The target is a DUF4468 domain-containing protein from Pedobacter, and the sequence used here may be a single domain of it. Its site combines an exposed, hydrophobic loop with strands and neighboring loops that carry several charged side chains. The binder is a helical minibinder of 71 residues. All structures and outcomes below are computed predictions, and none has been tested in the laboratory.

Target sequence: MKKILLLILIFPFILKGQELQKLQLNYDGFSSVLDSTKKYVIIDIPNKSKADLYKKSQVYFSKLYVNPKEVMTLIDGESITLNGIDKKAVKMKVLYLNPSWDVNYTSTYEFKDNKVRISFSVNRLSTYTGDIFREKMIGDFFNKKGIVRDEKSVKTLNEYVNSVIETYYKSMIKSDDENW

Starting binder: MLEEIFEEFRKIDPKDHEAVKEFFRKYYKKYGKPIILYLLKNIKKGDRKLYLKFSMLFAEVLEEEERKKEE

Computed backbone of the complex, before any changes:
Amino acid sequence: MKKILLLILIFPFILKGQELQKLQLNYDGFSSVLDSTKKYVIIDIPNKSKADLYKKSQVYFSKLYVNPKEVMTLIDGESITLNGIDKKAVKMKVLYLNPSWDVNYTSTYEFKDNKVRISFSVNRLSTYTGDIFREKMIGDFFNKKGIVRDEKSVKTLNEYVNSVIETYYKSMIKSDDENW
Amino acid sequence: MLEEIFEEFRKIDPKDHEAVKEFFRKYYKKYGKPIILYLLKNIKKGDRKLYLKFSMLFAEVLEEEERKKEE
Repeated sequence: MKKILLLILIFPFILKGQELQKLQLNYDGFSSVLDSTKKYVIIDIPNKSKADLYKKSQVYFSKLYVNPKEVMTLIDGESITLNGIDKKAVKMKVLYLNPSWDVNYTSTYEFKDNKVRISFSVNRLSTYTGDIFREKMIGDFFNKKGIVRDEKSVKTLNEYVNSVIETYYKSMIKSDDENW
Repeated sequence: MLEEIFEEFRKIDPKDHEAVKEFFRKYYKKYGKPIILYLLKNIKKGDRKLYLKFSMLFAEVLEEEERKKEE
């Protein structure tokens, strides 16, 4: 009896959240998992006007950078483009080592009422070990036929990009009092 | 033979990255990956920073060789 009540209580707390559209890495960059011809995903954010999304996103991104003006390019009320470096953002193996890599990226957020269209490009990945500099491009994870050569690195980059999108989404759906 | 290879490596200036890579190319081509990994494991015991540095240089050599195979 008591164990049955415990199981019932657990099940009601497993709620389906919004299933965000996801990006996946191919040889030519990130595209929608749902439609590989689309180099973007669309995130639904209810009860927010285009202007509200733009302002809230501008505030959100301004908190992420030491110098937001050098990272952000604004088309007022329309879009925000970020050109940044996320330091030590991912771990990807080199031989038996698992160094942290900086992600140099360009991403664009385009706003409409209740919607944000998001694209994400990795310009380069870099790491230092001692005084050794290593650089990789997304193409390095695929062979000449565009087939994945390094499945673990591709999985890591997919998780990273989609985590960036999810973190942004969670910030956009919070009440204004919680976004301190 | 291993002692002679290790002694040759000790004479290389660690800051001369191309010399280190040429050493790795030479012995990788001659004996394969295991002899280089064994050398690096011994360096790890004494100097973790050099171990990491040389491991990255060896990884560059391996990537160069892999790309040659794809040509």

The target's hydrophobic loop presents V94, L95, Y96, L97 and P99. Its strands contribute T129, I132, R134 and K136, and other loops add G130, D131, N143, K144 and R149. Every residue numbered above 71 belongs to the target, and every substitution is in the binder.

The starting binder engages the site mainly through helix 4, with help from H17 in helix 2 and L37 in helix 3. Residues such as L52, M56, L57, F58 and L62 cover the target's nonpolar side chains, while E63 and E70, farther along the helix, pair with its positive charges. Each variant is built on and compared with the reference, the best design so far, which at first is the starting binder.

The predicted effect of S55→T on affinity is beneficial. In helix 4, serine hydrogen-bonds to the target's Y96 and rests against Y96 and L97. Threonine gives up the Y96 contacts and lies against L95 and L97 instead. Its extra methyl group plausibly suits these leucines, although nearby contacts also shift: the binder's K53 trades a salt bridge with D131 for contact with G130. This variant becomes the reference.

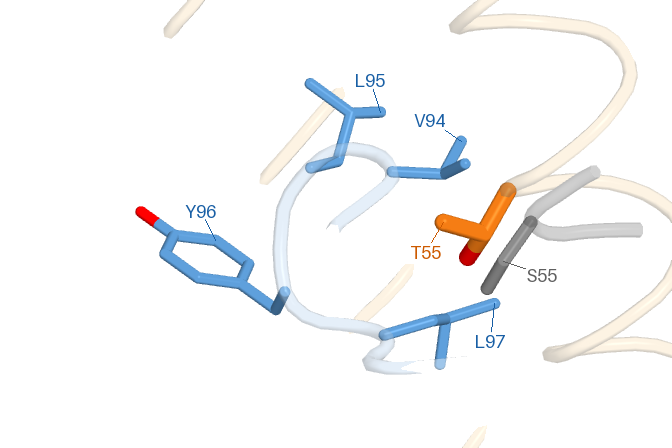
S55→T beside target residues V94, L95, Y96 and L97, with the old side chain in gray, the new one in orange and the target's residues in blue. Only one of the repeated predictions is pictured each time, with dashes for its possible hydrogen bonds; some don't hold up in repeat predictions, and the text doesn't count them.

It seems that E60→D is inconsequential for predicted binding. Glutamate at this helix 4 position lies against the target's R134, and the shorter aspartate forms a salt bridge with it. A new charge pair need not bring a net gain, perhaps because both partners must shed water to form it. The reference keeps E60.

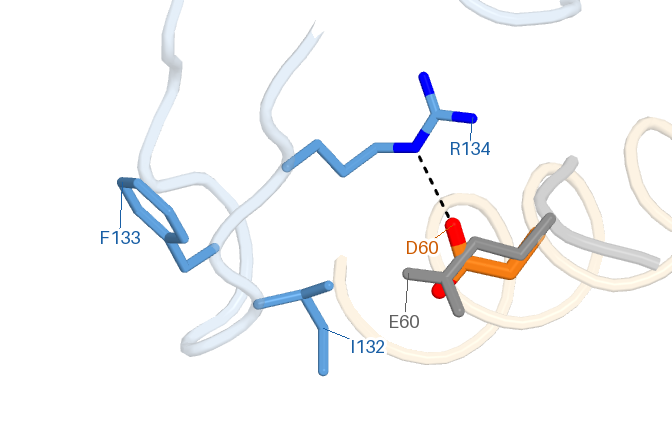
E60→D with target residues I132, F133 and R134.

The L52→F + E63→M variant is dropped, as it is predicted to bind far worse. In the reference, L52 touches the target's L97, and E63 forms salt bridges with R134 and K136. The variant has no reliable docked structure. Removing an acid from two positive partners is a likely cost, but the bulkier phenylalanine could also contribute.

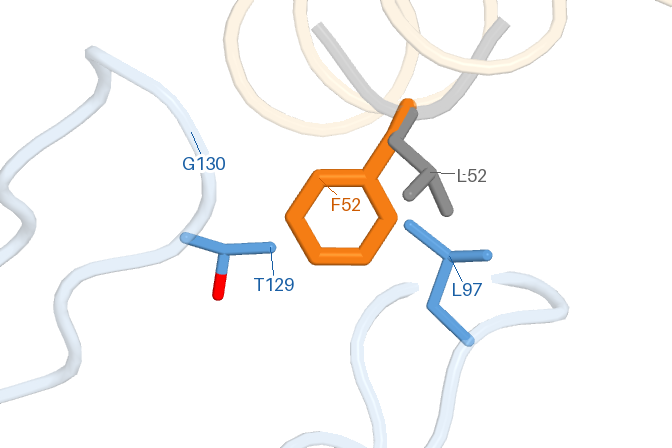
L52→F with target residues L97, T129 and G130.

For L57→H + E70→K, the computed effect on affinity is strongly detrimental. L57 normally covers the target's I132, while E70 touches N143 and pairs with R149. Histidine brings polarity to a hydrophobic contact, and lysine puts a positive charge near an arginine. Either could be responsible, and the model cannot place this variant with confidence.

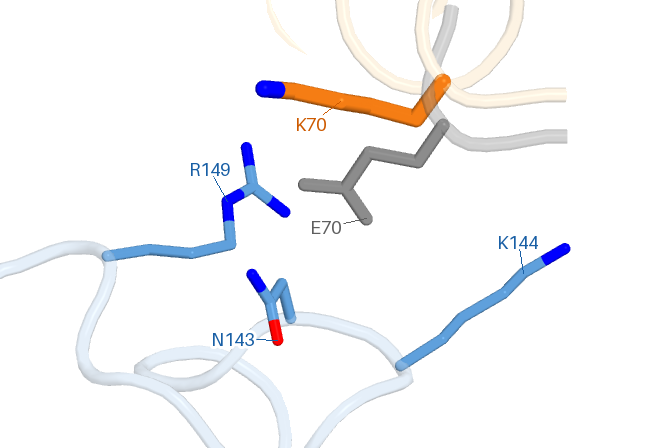
E70→K with target residues N143, K144 and R149.

Placed in the reference, L57→I + A59→V appears highly unfavorable to predicted binding. The original side chains contact the target's I132 and L95, respectively, and no dependable binding arrangement emerges once they are replaced. Both new residues branch at the beta carbon, which crowds the backbone and tends to disfavor a helix. Staying hydrophobic is evidently not enough, though the two effects cannot be separated.

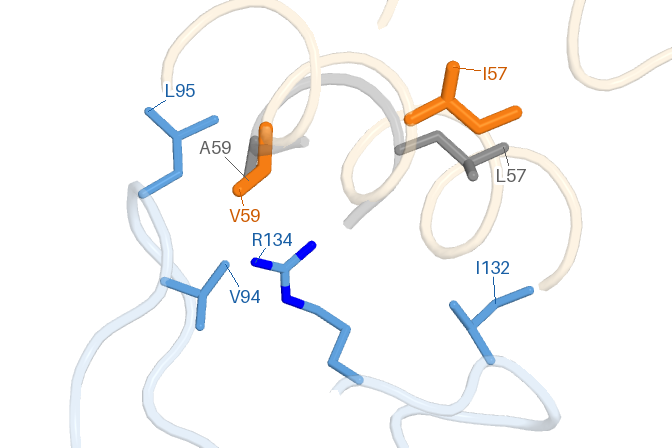
A59→V and L57→I with target residues V94, L95, I132 and R134.

The E70→N variant is expected to bind worse and is set aside. Near the end of helix 4, the glutamate's salt bridge to R149 and contact with N143 give way to a backbone hydrogen bond with K144. The binder's F58 and E60 also lose touch with L95 and R134. A neutral amide seems a poor exchange for an acid in this positive corner of the target.

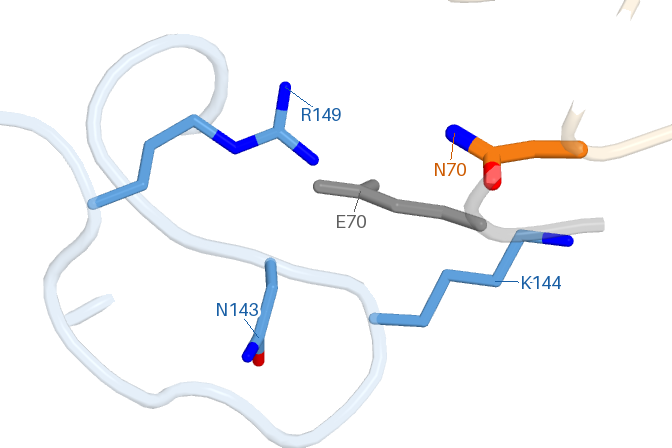
E70→N with target residues N143, K144 and R149.

The modelled effect of E66→F on affinity is detrimental. Both the glutamate and the phenylalanine lie against the target's R149 from helix 4. An aromatic ring can stack on arginine, but phenylalanine offers neither a negative charge nor a hydrogen-bonding group, which may explain the loss. The binder's K53 regains its salt bridge with D131, yet the variant still falls short and E66 stays.

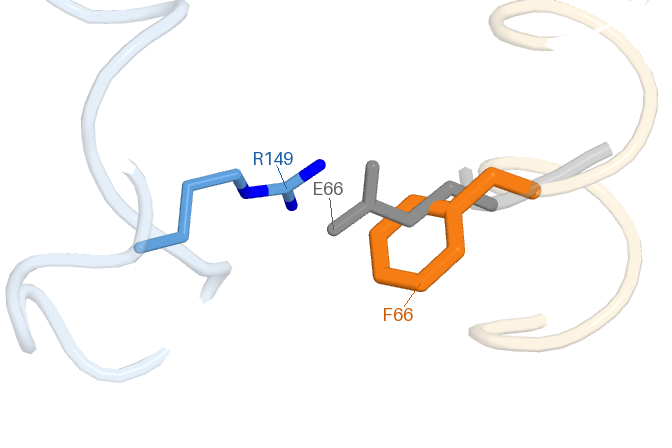
E66→F with target residue R149.

It seems that E60→D + E63→D is favorable to predicted binding. D60 forms a salt bridge with the target's R134, and D63 preserves the glutamate's bridges to both R134 and K136. The binder's M56 picks up contact with P99, while A59 eases away from L95. Shorter acids may hold this charge network with less flexibility to lose. E60→D made no difference alone, which points to D63 or to the combination, but E63→D is not tested by itself. Both enter the reference.

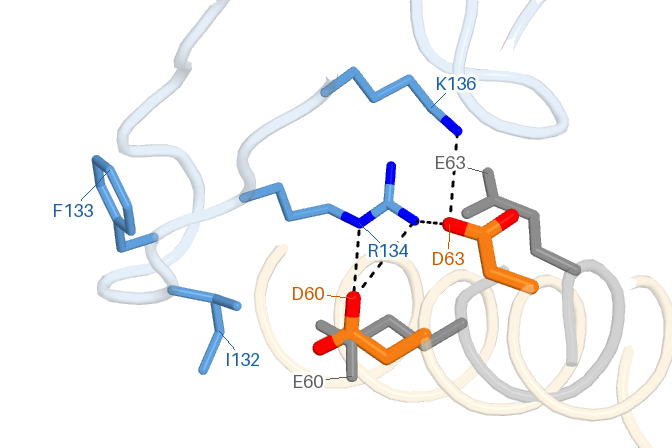
E63→D and E60→D with target residues I132, F133, R134 and K136.

The E66→Y variant is a keeper, predicted to bind the target better. In the current reference, E66 both rests against R149 and forms a salt bridge with it. Tyrosine keeps the close contact and makes a hydrogen bond instead, while the binder's E70 switches from R149 to the backbone of K144. The hydroxyl may supply what phenylalanine lacked, although that substitution was made in an earlier reference. Y66 is carried forward.

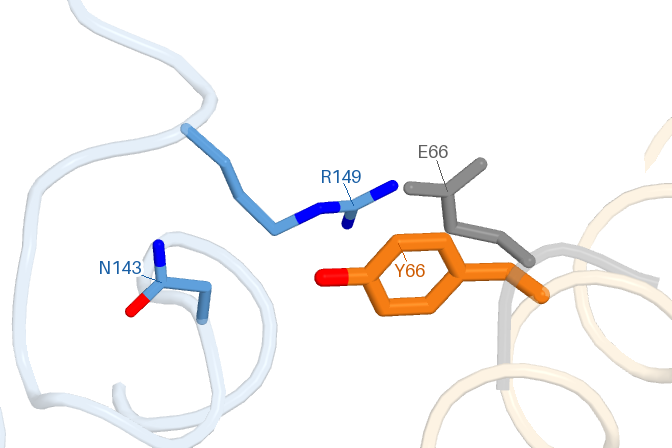
E66→Y with target residues N143 and R149.

D63→N has a strongly detrimental effect on predicted affinity. Asparagine is almost the same size as aspartate but uncharged. Both salt bridges, to the target's R134 and K136, disappear, and a hydrogen bond to R149 takes their place. Even with a new bridge between the binder's R67 and the target's D140, the loss is large, suggesting that position 63 needs negative charge.

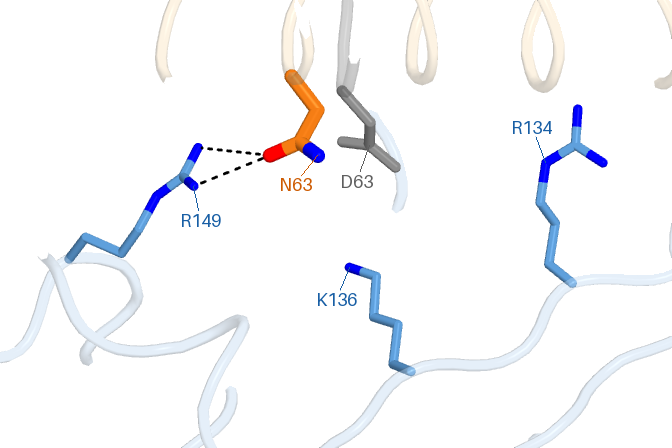
D63→N with target residues R134, K136 and R149.

L57→P appears very unfavorable to binding in the prediction. The leucine that covers the target's I132 is gone, and no trustworthy complex is obtained. Proline lacks the backbone NH that a helix needs, so it probably distorts the middle of helix 4 as well as removing a hydrophobic contact.

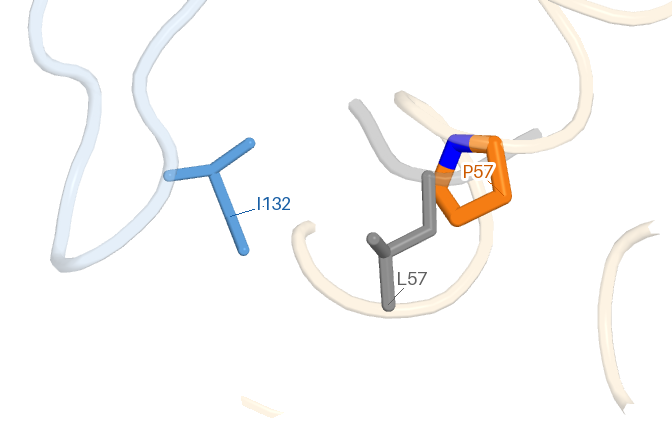
L57→P with target residue I132.

The K33→M variant is discarded, with much weaker binding expected. This helix 3 lysine only grazes the target's L95, and methionine makes no consistent contact with the target. Elsewhere, the binder's K53 loses touch with G130. These small changes do not explain so large a loss.

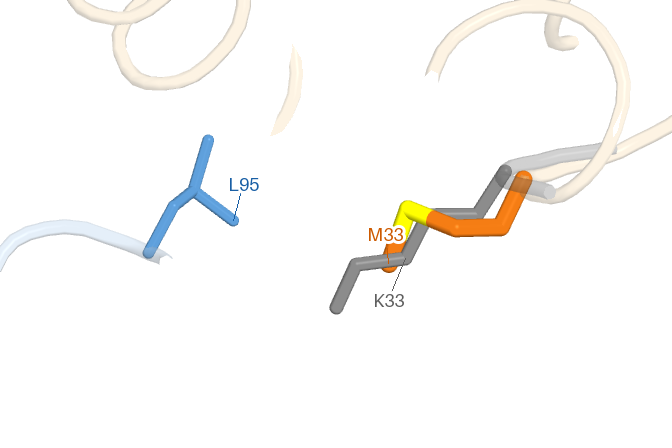
K33→M with target residue L95.

The computed effect of A59→E on affinity is severely detrimental. The alanine in helix 4 just brushes the target's V94, L95 and R134. Glutamate reaches V94 and forms its own salt bridge with K136, but D63 loses both of its bridges and turns to R149, where Y66 loses its hydrogen bond. The longer side chain appears to gain one charge pair by upsetting a better network.

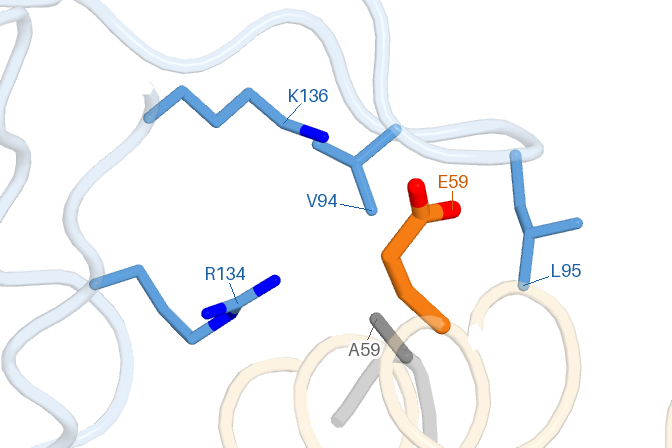
A59→E with target residues V94, L95, R134 and K136.

It seems that A59→Y is also highly unfavorable to predicted binding. A large ring replaces the methyl group that faces V94, L95 and R134, and the model finds no convincing way to seat the binder. Valine, glutamate and tyrosine differ in chemistry, but all are larger than alanine. The simplest inference is that this position has little spare room.

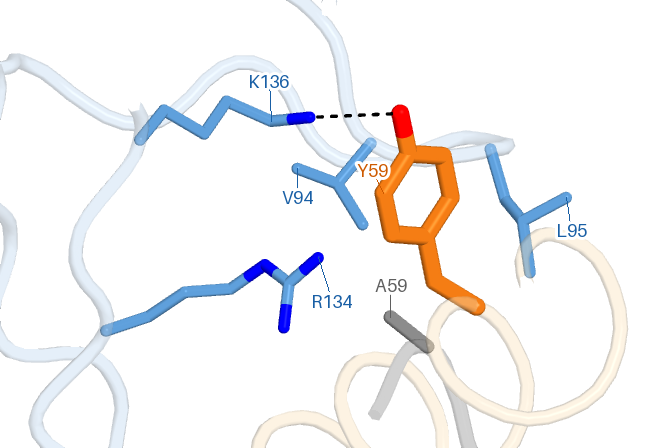
A59→Y with target residues V94, L95, R134 and K136.

The K53→Q + F58→V variant is predicted to bind worse and is not kept. Glutamine retains the lysine's contacts with the target's G130 and I132 and adds a hydrogen bond to the G130 backbone. Valine still touches L95, though with less surface than phenylalanine. The binder's K49 gains a salt bridge with D131, and M56 loses P99. Thinner hydrophobic coverage may outweigh the polar gains, but neither substitution is tested alone.

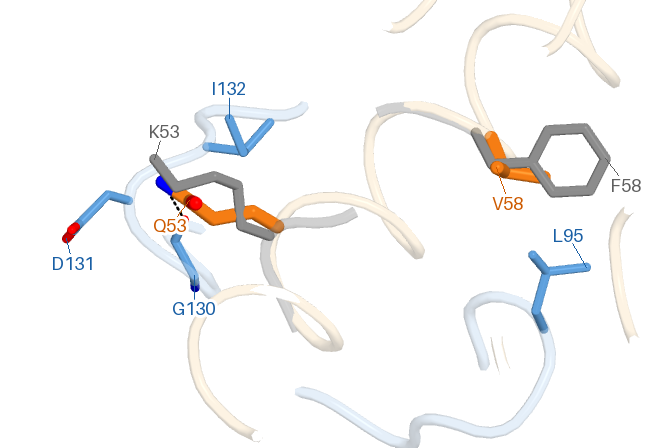
K53→Q and F58→V with target residues L95, G130, D131 and I132.

The expected effect of Y66→T on affinity is detrimental. Threonine has a hydroxyl too, but it hardly reaches the target's R149, so the tyrosine's hydrogen bond and close packing are lost. The binder's E70 returns from K144 to R149 without making up the difference. A polar group here seems useful only on a side chain long enough to deliver it.

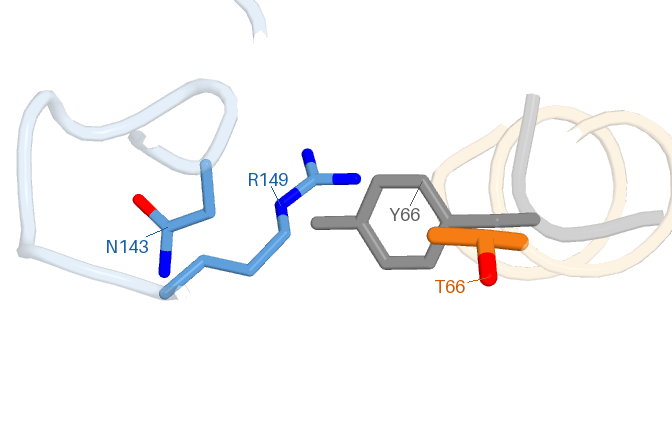
Y66→T with target residues N143 and R149.

I12→V + L52→E appears to leave predicted binding about the same. Position 12 lies in a binder loop and has no lasting target contact with either side chain. At position 52, glutamate touches L97 as leucine did, presumably through its methylene groups. The binder's K53 moves from G130 to a salt bridge with D131. The reference is unchanged.

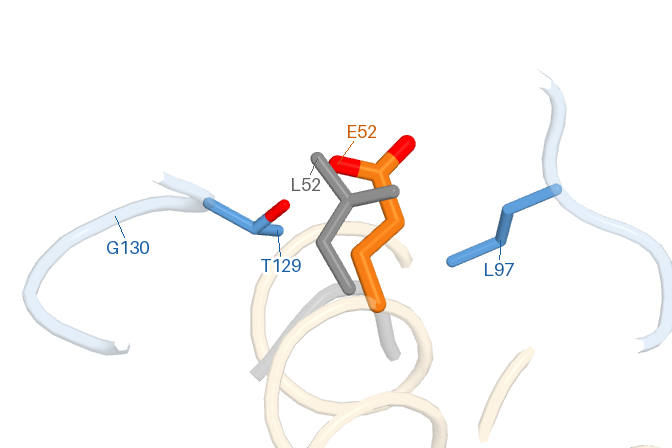
L52→E with target residues L97, T129 and G130.

The Y38→Q + L52→E variant brings no gain and no loss in modelled binding, so the reference stands. Neither residue at position 38, in helix 3, engages the target steadily. E52 again rests on L97, and K53 makes the same switch. Two similar results with different accompanying substitutions suggest that position 52 tolerates a charged side chain.

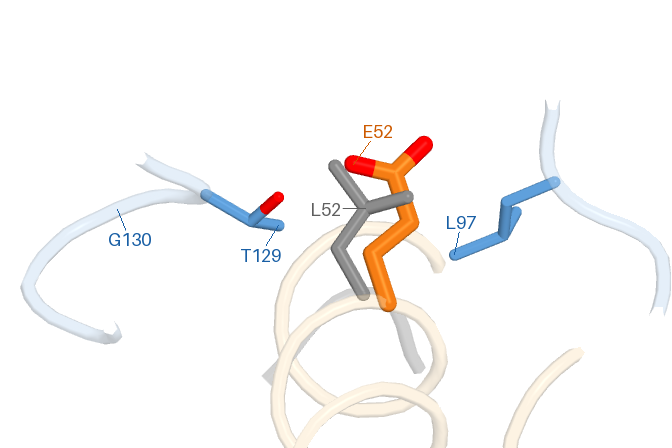
L52→E with target residues L97, T129 and G130.

The best design overall carries S55→T + E60→D + E63→D + E66→Y, all in helix 4. It is predicted to bind far better than the starting binder, and its interface is modelled with confidence.

Final binder: MLEEIFEEFRKIDPKDHEAVKEFFRKYYKKYGKPIILYLLKNIKKGDRKLYLKFTMLFADVLDEEYRKKEE

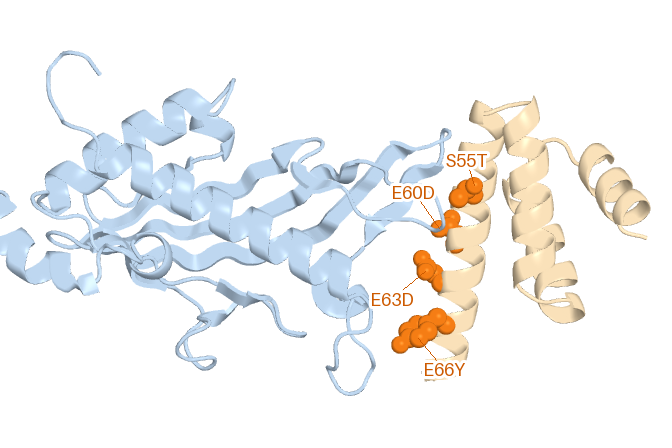
The whole final complex, with the target in pale blue, the binder in pale orange and the side chains that differ from the start as orange spheres.

Against this target, the predictions favor an intact helix with a hydrophobic stretch followed by an acidic one. On the binder, T55, F58 and L62 meet the target's L95, with T55 also reaching L97. M56 spans V94, P99, T129, I132 and R134, while L57 covers I132. M56 and L62 are never varied, so their importance is inferred from contacts alone. Position 59 appears to need the small side chain of alanine, whereas position 52 accepts leucine or glutamate.

On the charged side, the predictions favor aspartates at 60 and 63 together, facing the target's R134 and K136, with the clearest evidence for negative charge at 63. Position 66 does best with tyrosine, which both lies against R149 and hydrogen-bonds to it, and glutamate is preferred to asparagine at 70. The changes to avoid are neutralizing 63, enlarging 59, replacing L57, especially with proline, and putting phenylalanine or threonine at 66. K33 is also best retained, although its contacts do not reveal why.